How do you grip a surface that is greasy in one place and polar right beside it? This site on a DUF4272 domain-containing protein from Chitinophaga posed that problem. Its helices displayed methionine, leucine and aromatic rings, while nearby loops offered charged side chains and exposed backbone. A binder had to cover the hydrocarbon without leaving polar groups stranded, cut off from both water and a partner.

The target sequence was: MLAARITRIEERLAQHGINNYQIAYPEYLNFDHQLFATPREVGCRVMILLAIAYTIQDNSKKFGIVNWLKNENIWSYVSEKETIYLNGGTVSDDTLMALCWRIEAAYILAWSLNLVKDRPVPGQELSEEQISELIDSLPALGDNLGDFLDRLYFRSPEEIYDENIFYELTTTHYRDTLFAGRRSTADVHVPASFERHLALNWLRRFMNVRDWDLTDTSTL

The starting design was a helical minibinder of 63 residues: MSVQEYLEKYIKEEKEEAEEKIREVLEKYSSGDEESVEKAIKEIIKIILSFLGNVLVLLFLAS

Structure prediction before any mutation:
Amino acid sequence: MLAARITRIEERLAQHGINNYQIAYPEYLNFDHQLFATPREVGCRVMILLAIAYTIQDNSKKFGIVNWLKNENIWSYVSEKETIYLNGGTVSDDTLMALCWRIEAAYILAWSLNLVKDRPVPGQELSEEQISELIDSLPALGDNLGDFLDRLYFRSPEEIYDENIFYELTTTHYRDTLFAGRRSTADVHVPASFERHLALNWLRRFMNVRDWDLTDTSTL
Amino acid sequence: MSVQEYLEKYIKEEKEEAEEKIREVLEKYSSGDEESVEKAIKEIIKIILSFLGNVLVLLFLAS
């Protein structure tokens, strides 16, 4: 029921210190889950993001990762910017910094697939325990992925959509406070929330954008 | 105050918060043994990455 969803989202925002927002249009929570990326597509994205996080820690692994993604027939899901990075090309400092946070995107997408139990805490980056849970829920890098990818299914599409709206309103809060000349005191970890917002916008094909590199977080 | 002046003040305050967190980590792991040094470095790297990520996102939202 839309009213109950609105109340839960607004109460959760308030729990994190975001009190200046009300969902005035209940239709804002309407969605068509048939427009989402497929569970298989999301699983491919999770594995690619995890592989990238691994190469950030150890750049010598890029060649093996590229070969593995090609051998598993998921290289076509790698974005243009990710291709440049993995093939050893020059990437901007902004891109490199964004890649450092991609583990946050991987986690929230894995959550959407029921691979991890709990949503991340909005006020904190992922703990070591949450990263370990994520890694343990997935095939090892280098493993065959076919059976894993073929059996994926979403958690409740309503839960996924409402989590996306939570982070969209968080981003809106930070934009509004910035334009008002104020500093937010919200209990939300800025770079982590940005990655989670981006990942879920991609999942739901926000603005009909399917390309990971073009996914927009400048809503509202 | 101009938008640029406000943004610079905002970033300065975020920097000061990160510096205080780093100081707290250094006090927490003051013994200087190898295990404490490794833990301190890991926590400090997290603080620096969070600060830089925060600045990057805020600059994106301001653009």

All structures and binding outcomes here were predicted by a model, and none was measured. Each candidate was made from the best design so far, called the parent sequence, and mutations always refer to the binder.

The first candidate, Tyr10Phe, removed the hydroxyl from a first-helix tyrosine that rested against the target's Arg183. The mutation weakened predicted affinity and was dropped. The phenylalanine lay against target residues Leu178, Gly181 and Arg182 instead, and the binder's Ser50 lost a hydrogen bond to the target's Glu125. That rearrangement may have mattered more than the hydroxyl itself.

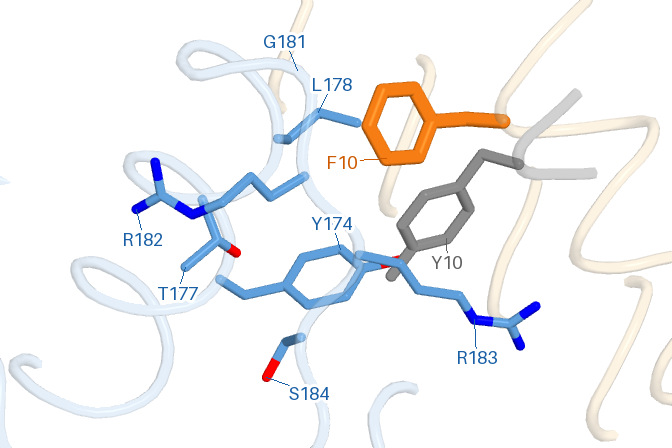
Tyr10Phe near target residues Leu178, Gly181, Arg182 and Arg183, with the old side chain gray, the new one orange and the target's residues blue. Each close-up shows one of several predicted models, with close polar atoms joined by dashes; the text goes by what most predictions agree on, which may be fewer bonds.

Phe60Ser replaced a second-helix ring that leaned on the target's Phe194. With serine in place, the binder was predicted to bind about as well, and the parent sequence stayed. Serine only grazed Phe194, suggesting that the contact between the rings had contributed little.

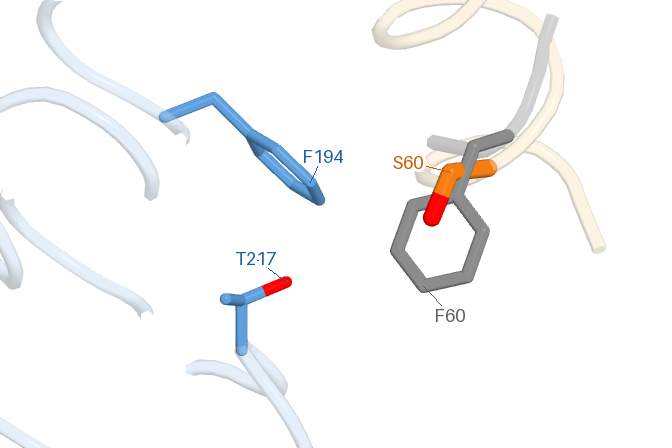
Phe60Ser beside the target's Phe194 and Thr217.

Glu14Lys reversed the charge of a first-helix residue that formed a salt bridge with the target's Arg183. It was worth a look because it severely impaired predicted binding, and it was discarded. The model could no longer place the binder reliably. Repulsion between lysine and arginine was a likely cause.

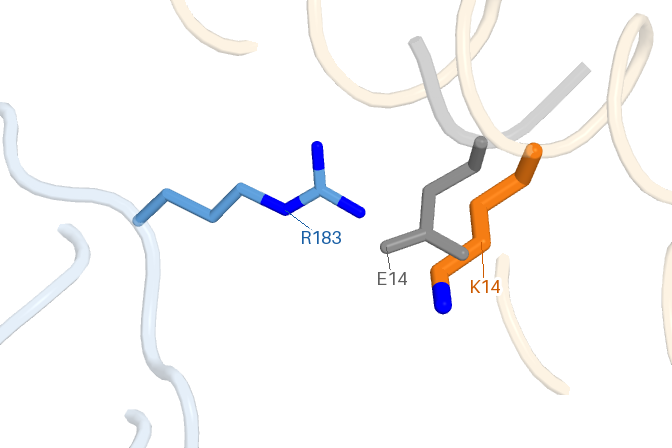
Glu14Lys with the target's Arg183.

Tyr6Asn shrank a first-helix residue that touched the target's Leu178, Gly181 and Arg182 and hydrogen-bonded to that arginine's backbone. One would expect this candidate to bind more tightly than the parent sequence, which it replaced. Asn6 bonded to the backbone of Leu178 and stayed against Gly181. The binder's Val3 now reached the target's Phe179, while its Tyr10 met Leu178 and bonded to the target backbone at Thr177. The short amide may have let the helix settle more snugly.

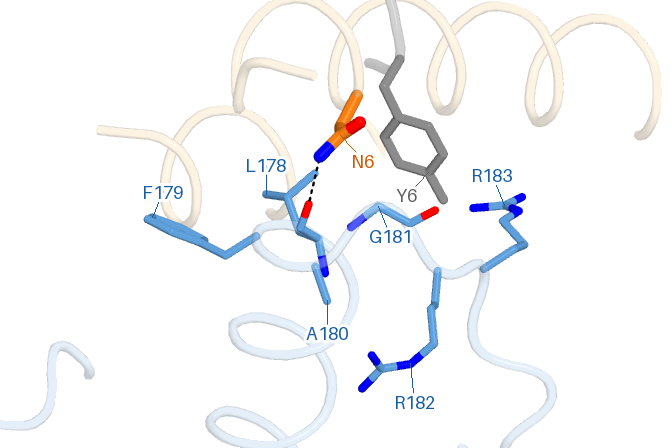
Tyr6Asn alongside target residues Leu178 through Arg183.

Asn6Gln + Glu14Lys lengthened the amide bonded to the target's Leu178 and reversed the charge facing its Arg183. Incorporating both was predicted to reduce affinity sharply, so neither was kept. No trustworthy bound structure emerged. Glu14Lys had done similar damage alone, so the pair said little about glutamine.

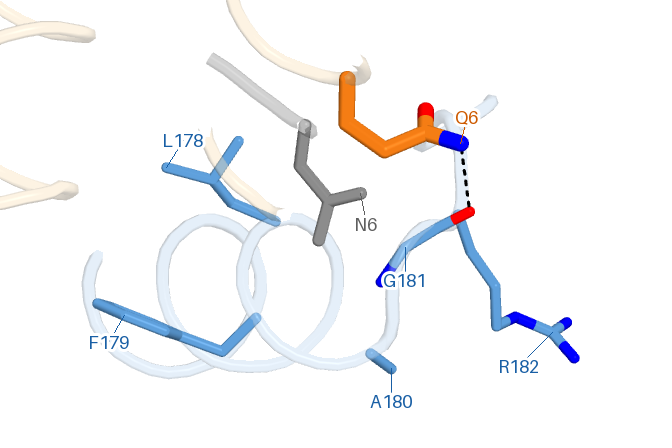
Asn6Gln alongside target residues Leu178 through Arg182.

Asn54Thr changed a second-helix residue lying against the target's Val190. It improved predicted affinity and entered the parent sequence. Thr54 kept that contact. Elsewhere, the binder's Asn6 added a hydrogen bond to the target backbone at Phe179 and its Leu7 met the target's Leu178, although its Tyr10 lost some backbone bonds. Threonine's methyl group plausibly suited a valine neighbour better than an amide did.

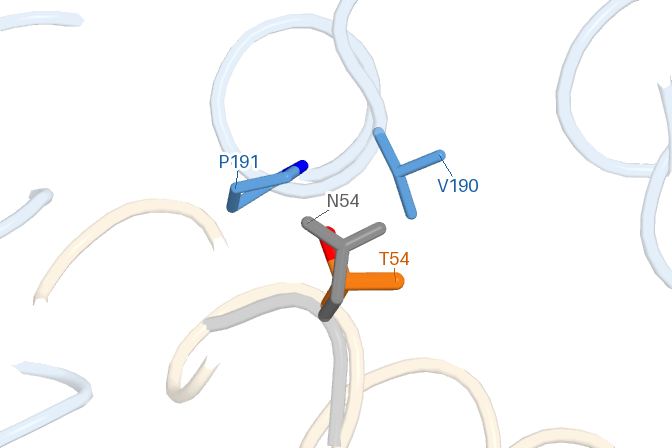
Asn54Thr beside the target's Val190 and Pro191.

Phe60Ile put a branched aliphatic group in place of the ring, which by now touched the target's Phe194 and Thr217. With isoleucine there, modelled binding was about the same, and phenylalanine stayed. Isoleucine retained only the Phe194 contact. Like serine, it suggested that this position did not need an aromatic residue.

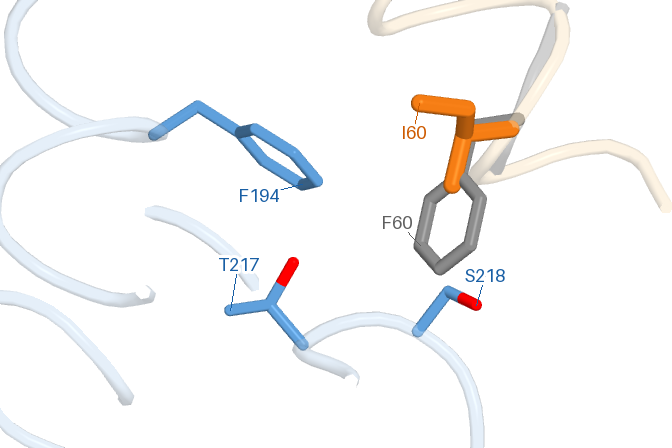
Phe60Ile near the target's Phe194, Thr217 and Ser218.

Leu7Ala + Gly53Asn trimmed a leucine touching the target's Leu178 and added a side chain where the second helix skimmed the target's Met97, Trp101 and Pro191. The pair deserved attention because predicted binding fell steeply, and it was set aside. Ala7 scarcely reached Leu178, Asn53 pressed against the glycine's former neighbours, and the binder's Leu49 lost Met97. Crowding at position 53 seemed likely, but neither mutation was tested alone.

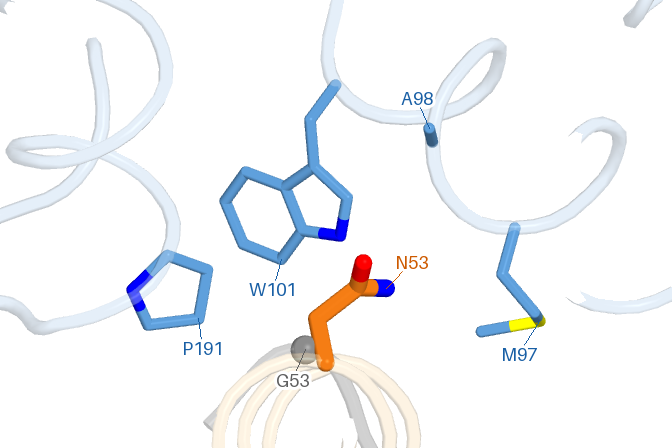
Gly53Asn among the target's Met97, Ala98, Trp101 and Pro191.

Leu61Asp introduced an acid near the end of the second helix, where leucine nestled against the target's Tyr174 and Arg175. One would expect far weaker binding than from the parent sequence, which was retained. Aspartate lost those contacts and merely brushed the target's Thr171. Despite the nearby arginine, this spot apparently called for hydrophobic bulk.

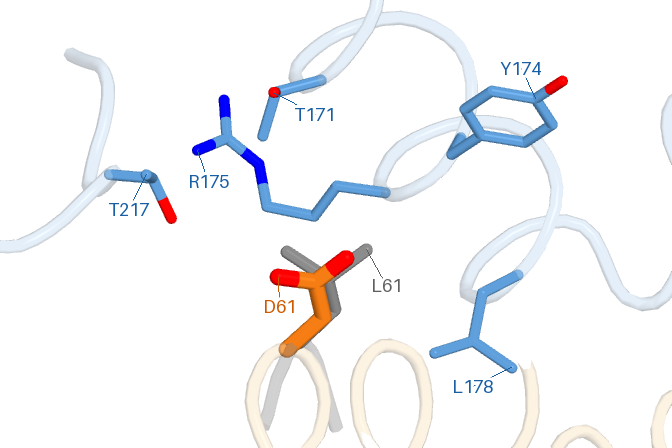
Leu61Asp near the target's Thr171, Tyr174 and Arg175.

Tyr10Asp + Glu14Leu removed a ring that touched the target's Leu178, Arg182 and Arg183 and bonded to its Ser184 backbone, along with a glutamate paired with Arg183. Incorporating both reduced computed affinity, and they were dropped. Neither replacement made much contact, although the binder's Glu13 formed a salt bridge with Arg183. Lost packing, lost charge pairing or both could have been responsible.

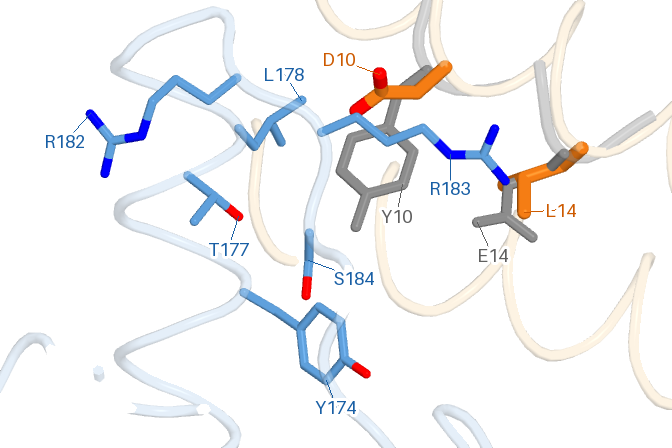
Tyr10Asp + Glu14Leu near the target's Leu178, Arg182, Arg183 and Ser184.

Glu13Leu neutralized a first-helix glutamate that, in the parent sequence, touched the target's Arg183 without forming a salt bridge. It left predicted affinity essentially as it was and was not adopted. Leucine also lay against the arginine, so the charge here appeared dispensable.

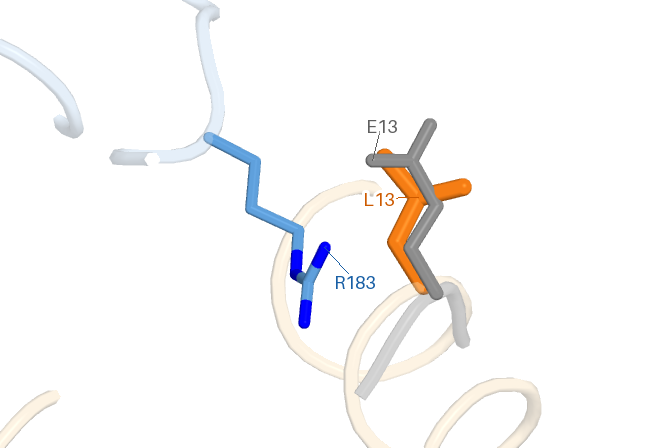
Glu13Leu with the target's Arg183.

Lys9Leu + Leu58Val altered residues in only glancing contact with the target's Gly181 and Leu178, respectively. With both in place, the binder was predicted to bind worse, and the parent sequence stood. The replacements remained marginal, but the binder's Tyr10 lost its contact with the target's Arg182 and its bond to the Ser184 backbone. The effect may have been indirect, and the contacts did not single out either mutation.

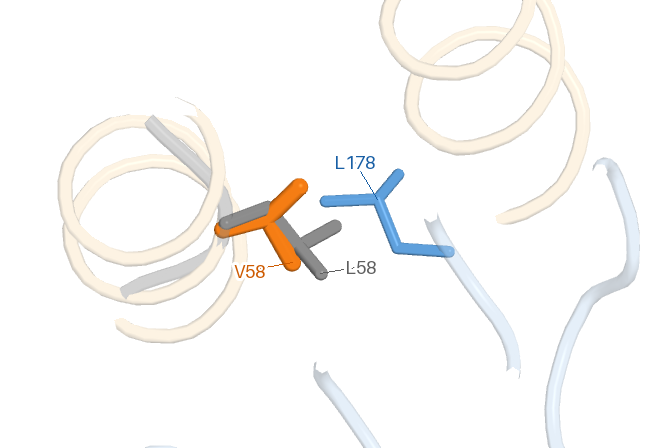
Leu58Val beside the target's Leu178.

Tyr10Phe + Leu59Lys revisited the tyrosine that touched the target's Leu178, Arg182 and Arg183 and bonded to its Ser184 backbone, while charging a second-helix position with no lasting target contact. The pair was worth a look because it improved predicted binding, and both mutations were carried forward. Phe10 spread across target residues Thr177, Leu178, Gly181, Arg182 and Arg183, and the binder's Lys9 bonded to the Gly181 backbone. Lys59 stayed out of the interface. Since Tyr10Phe alone had hurt the starting design, either the intervening mutations had changed its setting or lysine helped indirectly, and possibly both.

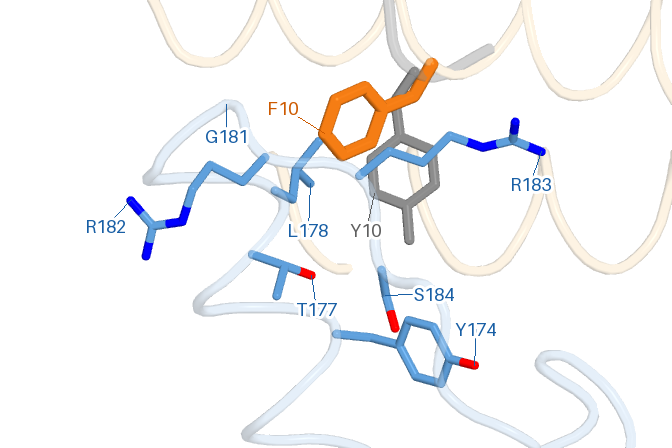
Tyr10Phe among the target's Thr177, Leu178, Gly181, Arg182 and Arg183.

Phe10Trp enlarged the ring now seated between the target's Thr177 and Arg183. One would expect it to bind about as tightly as the parent sequence, so phenylalanine remained. Tryptophan reached the target's Tyr174 and Ser184 but left Gly181, and neighbouring hydrogen bonds were reshuffled. The gains and losses may have cancelled.

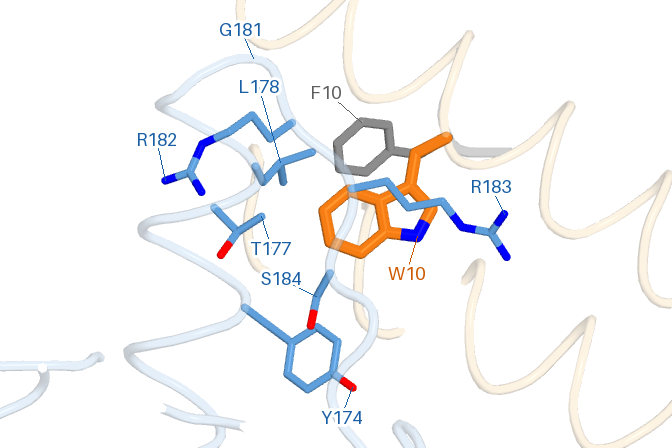
Phe10Trp near the target's Tyr174, Leu178, Arg183 and Ser184.

Ser50Arg replaced a small second-helix residue that hydrogen-bonded to the target's Glu125 and His189. Incorporating arginine did not appreciably alter predicted affinity, and it was not kept. It rested against His189 without either bond and formed no salt bridge with Glu125. Perhaps the serine's bonds offered little advantage over bonds to water.

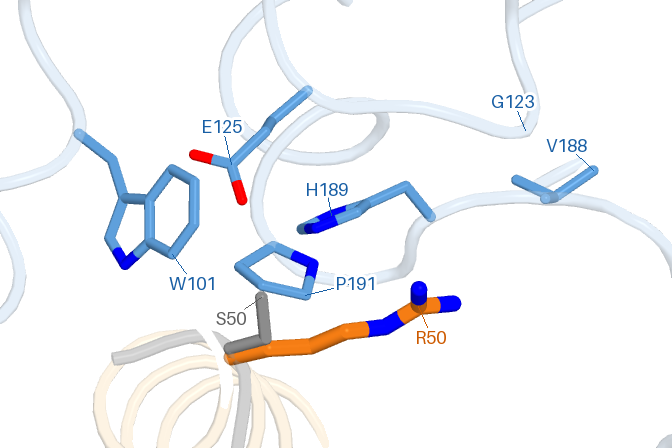
Ser50Arg near the target's Trp101, Glu125 and His189.

Ser50Asn + Val57Leu changed that same serine and enlarged a valine seated against the target's Val190 and Phe194. The pair weakened predicted affinity and was discarded. Asn50 bonded to the target's His189 and touched its Trp101 but missed Glu125, while Leu57 kept the valine's partners. Leucine might have fitted less comfortably, though the contacts gave no clear explanation.

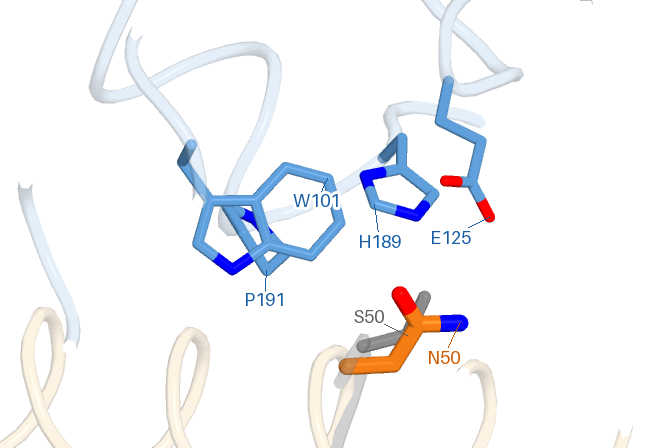
Ser50Asn among the target's Trp101, Glu125, His189 and Pro191.

Leu61Tyr + Ala62Tyr put rings where leucine met the target's Tyr174 and Arg175 and alanine hovered near its Leu178 and Phe179. With both in place, modelled binding was worse, and the parent sequence was unchanged. Tyr61 added contacts with the target's Thr171 and Phe194, while Tyr62 touched Phe179 and bonded to the Leu178 backbone. However, the binder's Val3 lost Phe179 and its Asn6 lost its bonds to the target backbone. The added bulk seemed to compete with the first helix for the same surface.

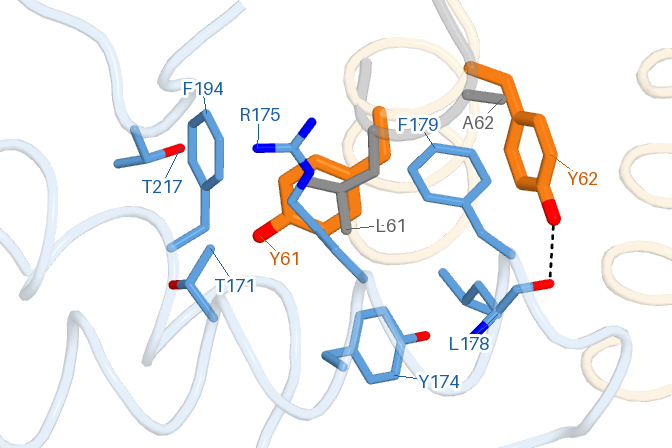
Leu61Tyr + Ala62Tyr near the target's Tyr174, Arg175, Leu178 and Phe179.

Ser50Asn alone swapped the hydroxyl bonded to the target's Glu125 and His189 for an amide. It was informative because predicted binding hardly moved, and serine stayed. Asparagine kept both bonds and touched the target's Trp101. This implicated Val57Leu, alone or through the combination, in the earlier pair's decline.

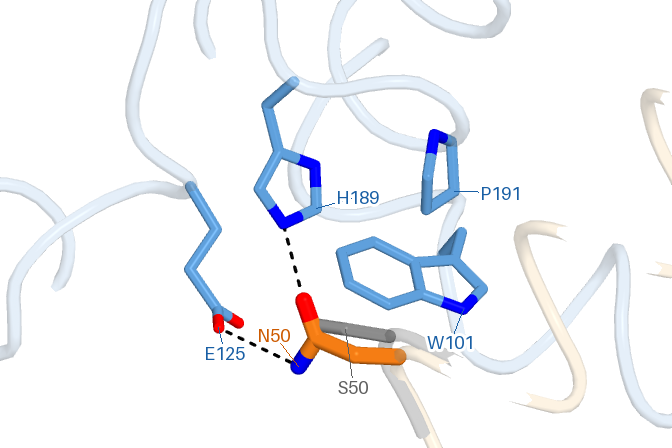
Ser50Asn with the target's Trp101, Glu125, His189 and Pro191.

The best design overall carried Tyr6Asn + Tyr10Phe + Asn54Thr + Leu59Lys. It was predicted to bind far better than the starting design, with a confidently modelled interface.

Its sequence was: MSVQENLEKFIKEEKEEAEEKIREVLEKYSSGDEESVEKAIKEIIKIILSFLGTVLVLKFLAS

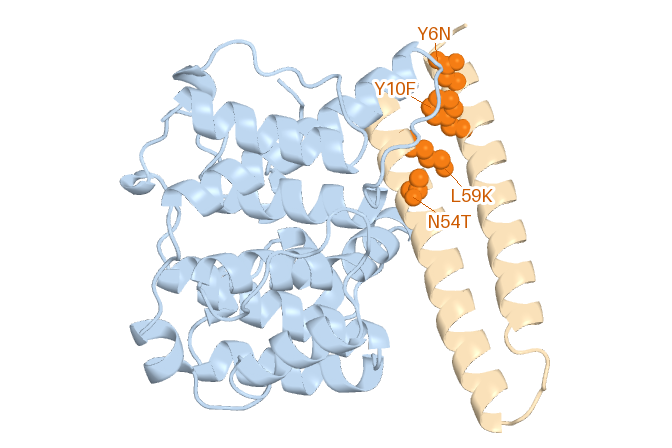
The whole final complex, with the target pale blue, the binder pale orange and side chains that differ from the start as orange spheres.

So what did this target want? Along the binder's first helix, the predictions favored a short amide at position 6 to bond with the target backbone at Leu178 and Phe179, an aromatic ring at position 10 to cover the adjoining loop, and glutamate at position 14 to pair with the target's Arg183, flanked by the binder's Glu17. Along the second helix, they favored threonine at 54 and probably valine at 57 against the target's Val190, and leucine at 61 against its Tyr174 and Arg175. Binder leucines 49, 52 and 56 covered the target's Met97 but were never varied, while positions 13, 50 and 60 tolerated every single mutation tried.

The clearest things to avoid were a positive charge at binder position 14 and an acid at 61. Paired mutations also argued, less firmly, for keeping glycine at 53 and keeping bulky rings away from 61 and 62, where extra contacts came at the expense of the first helix's hold on the target backbone.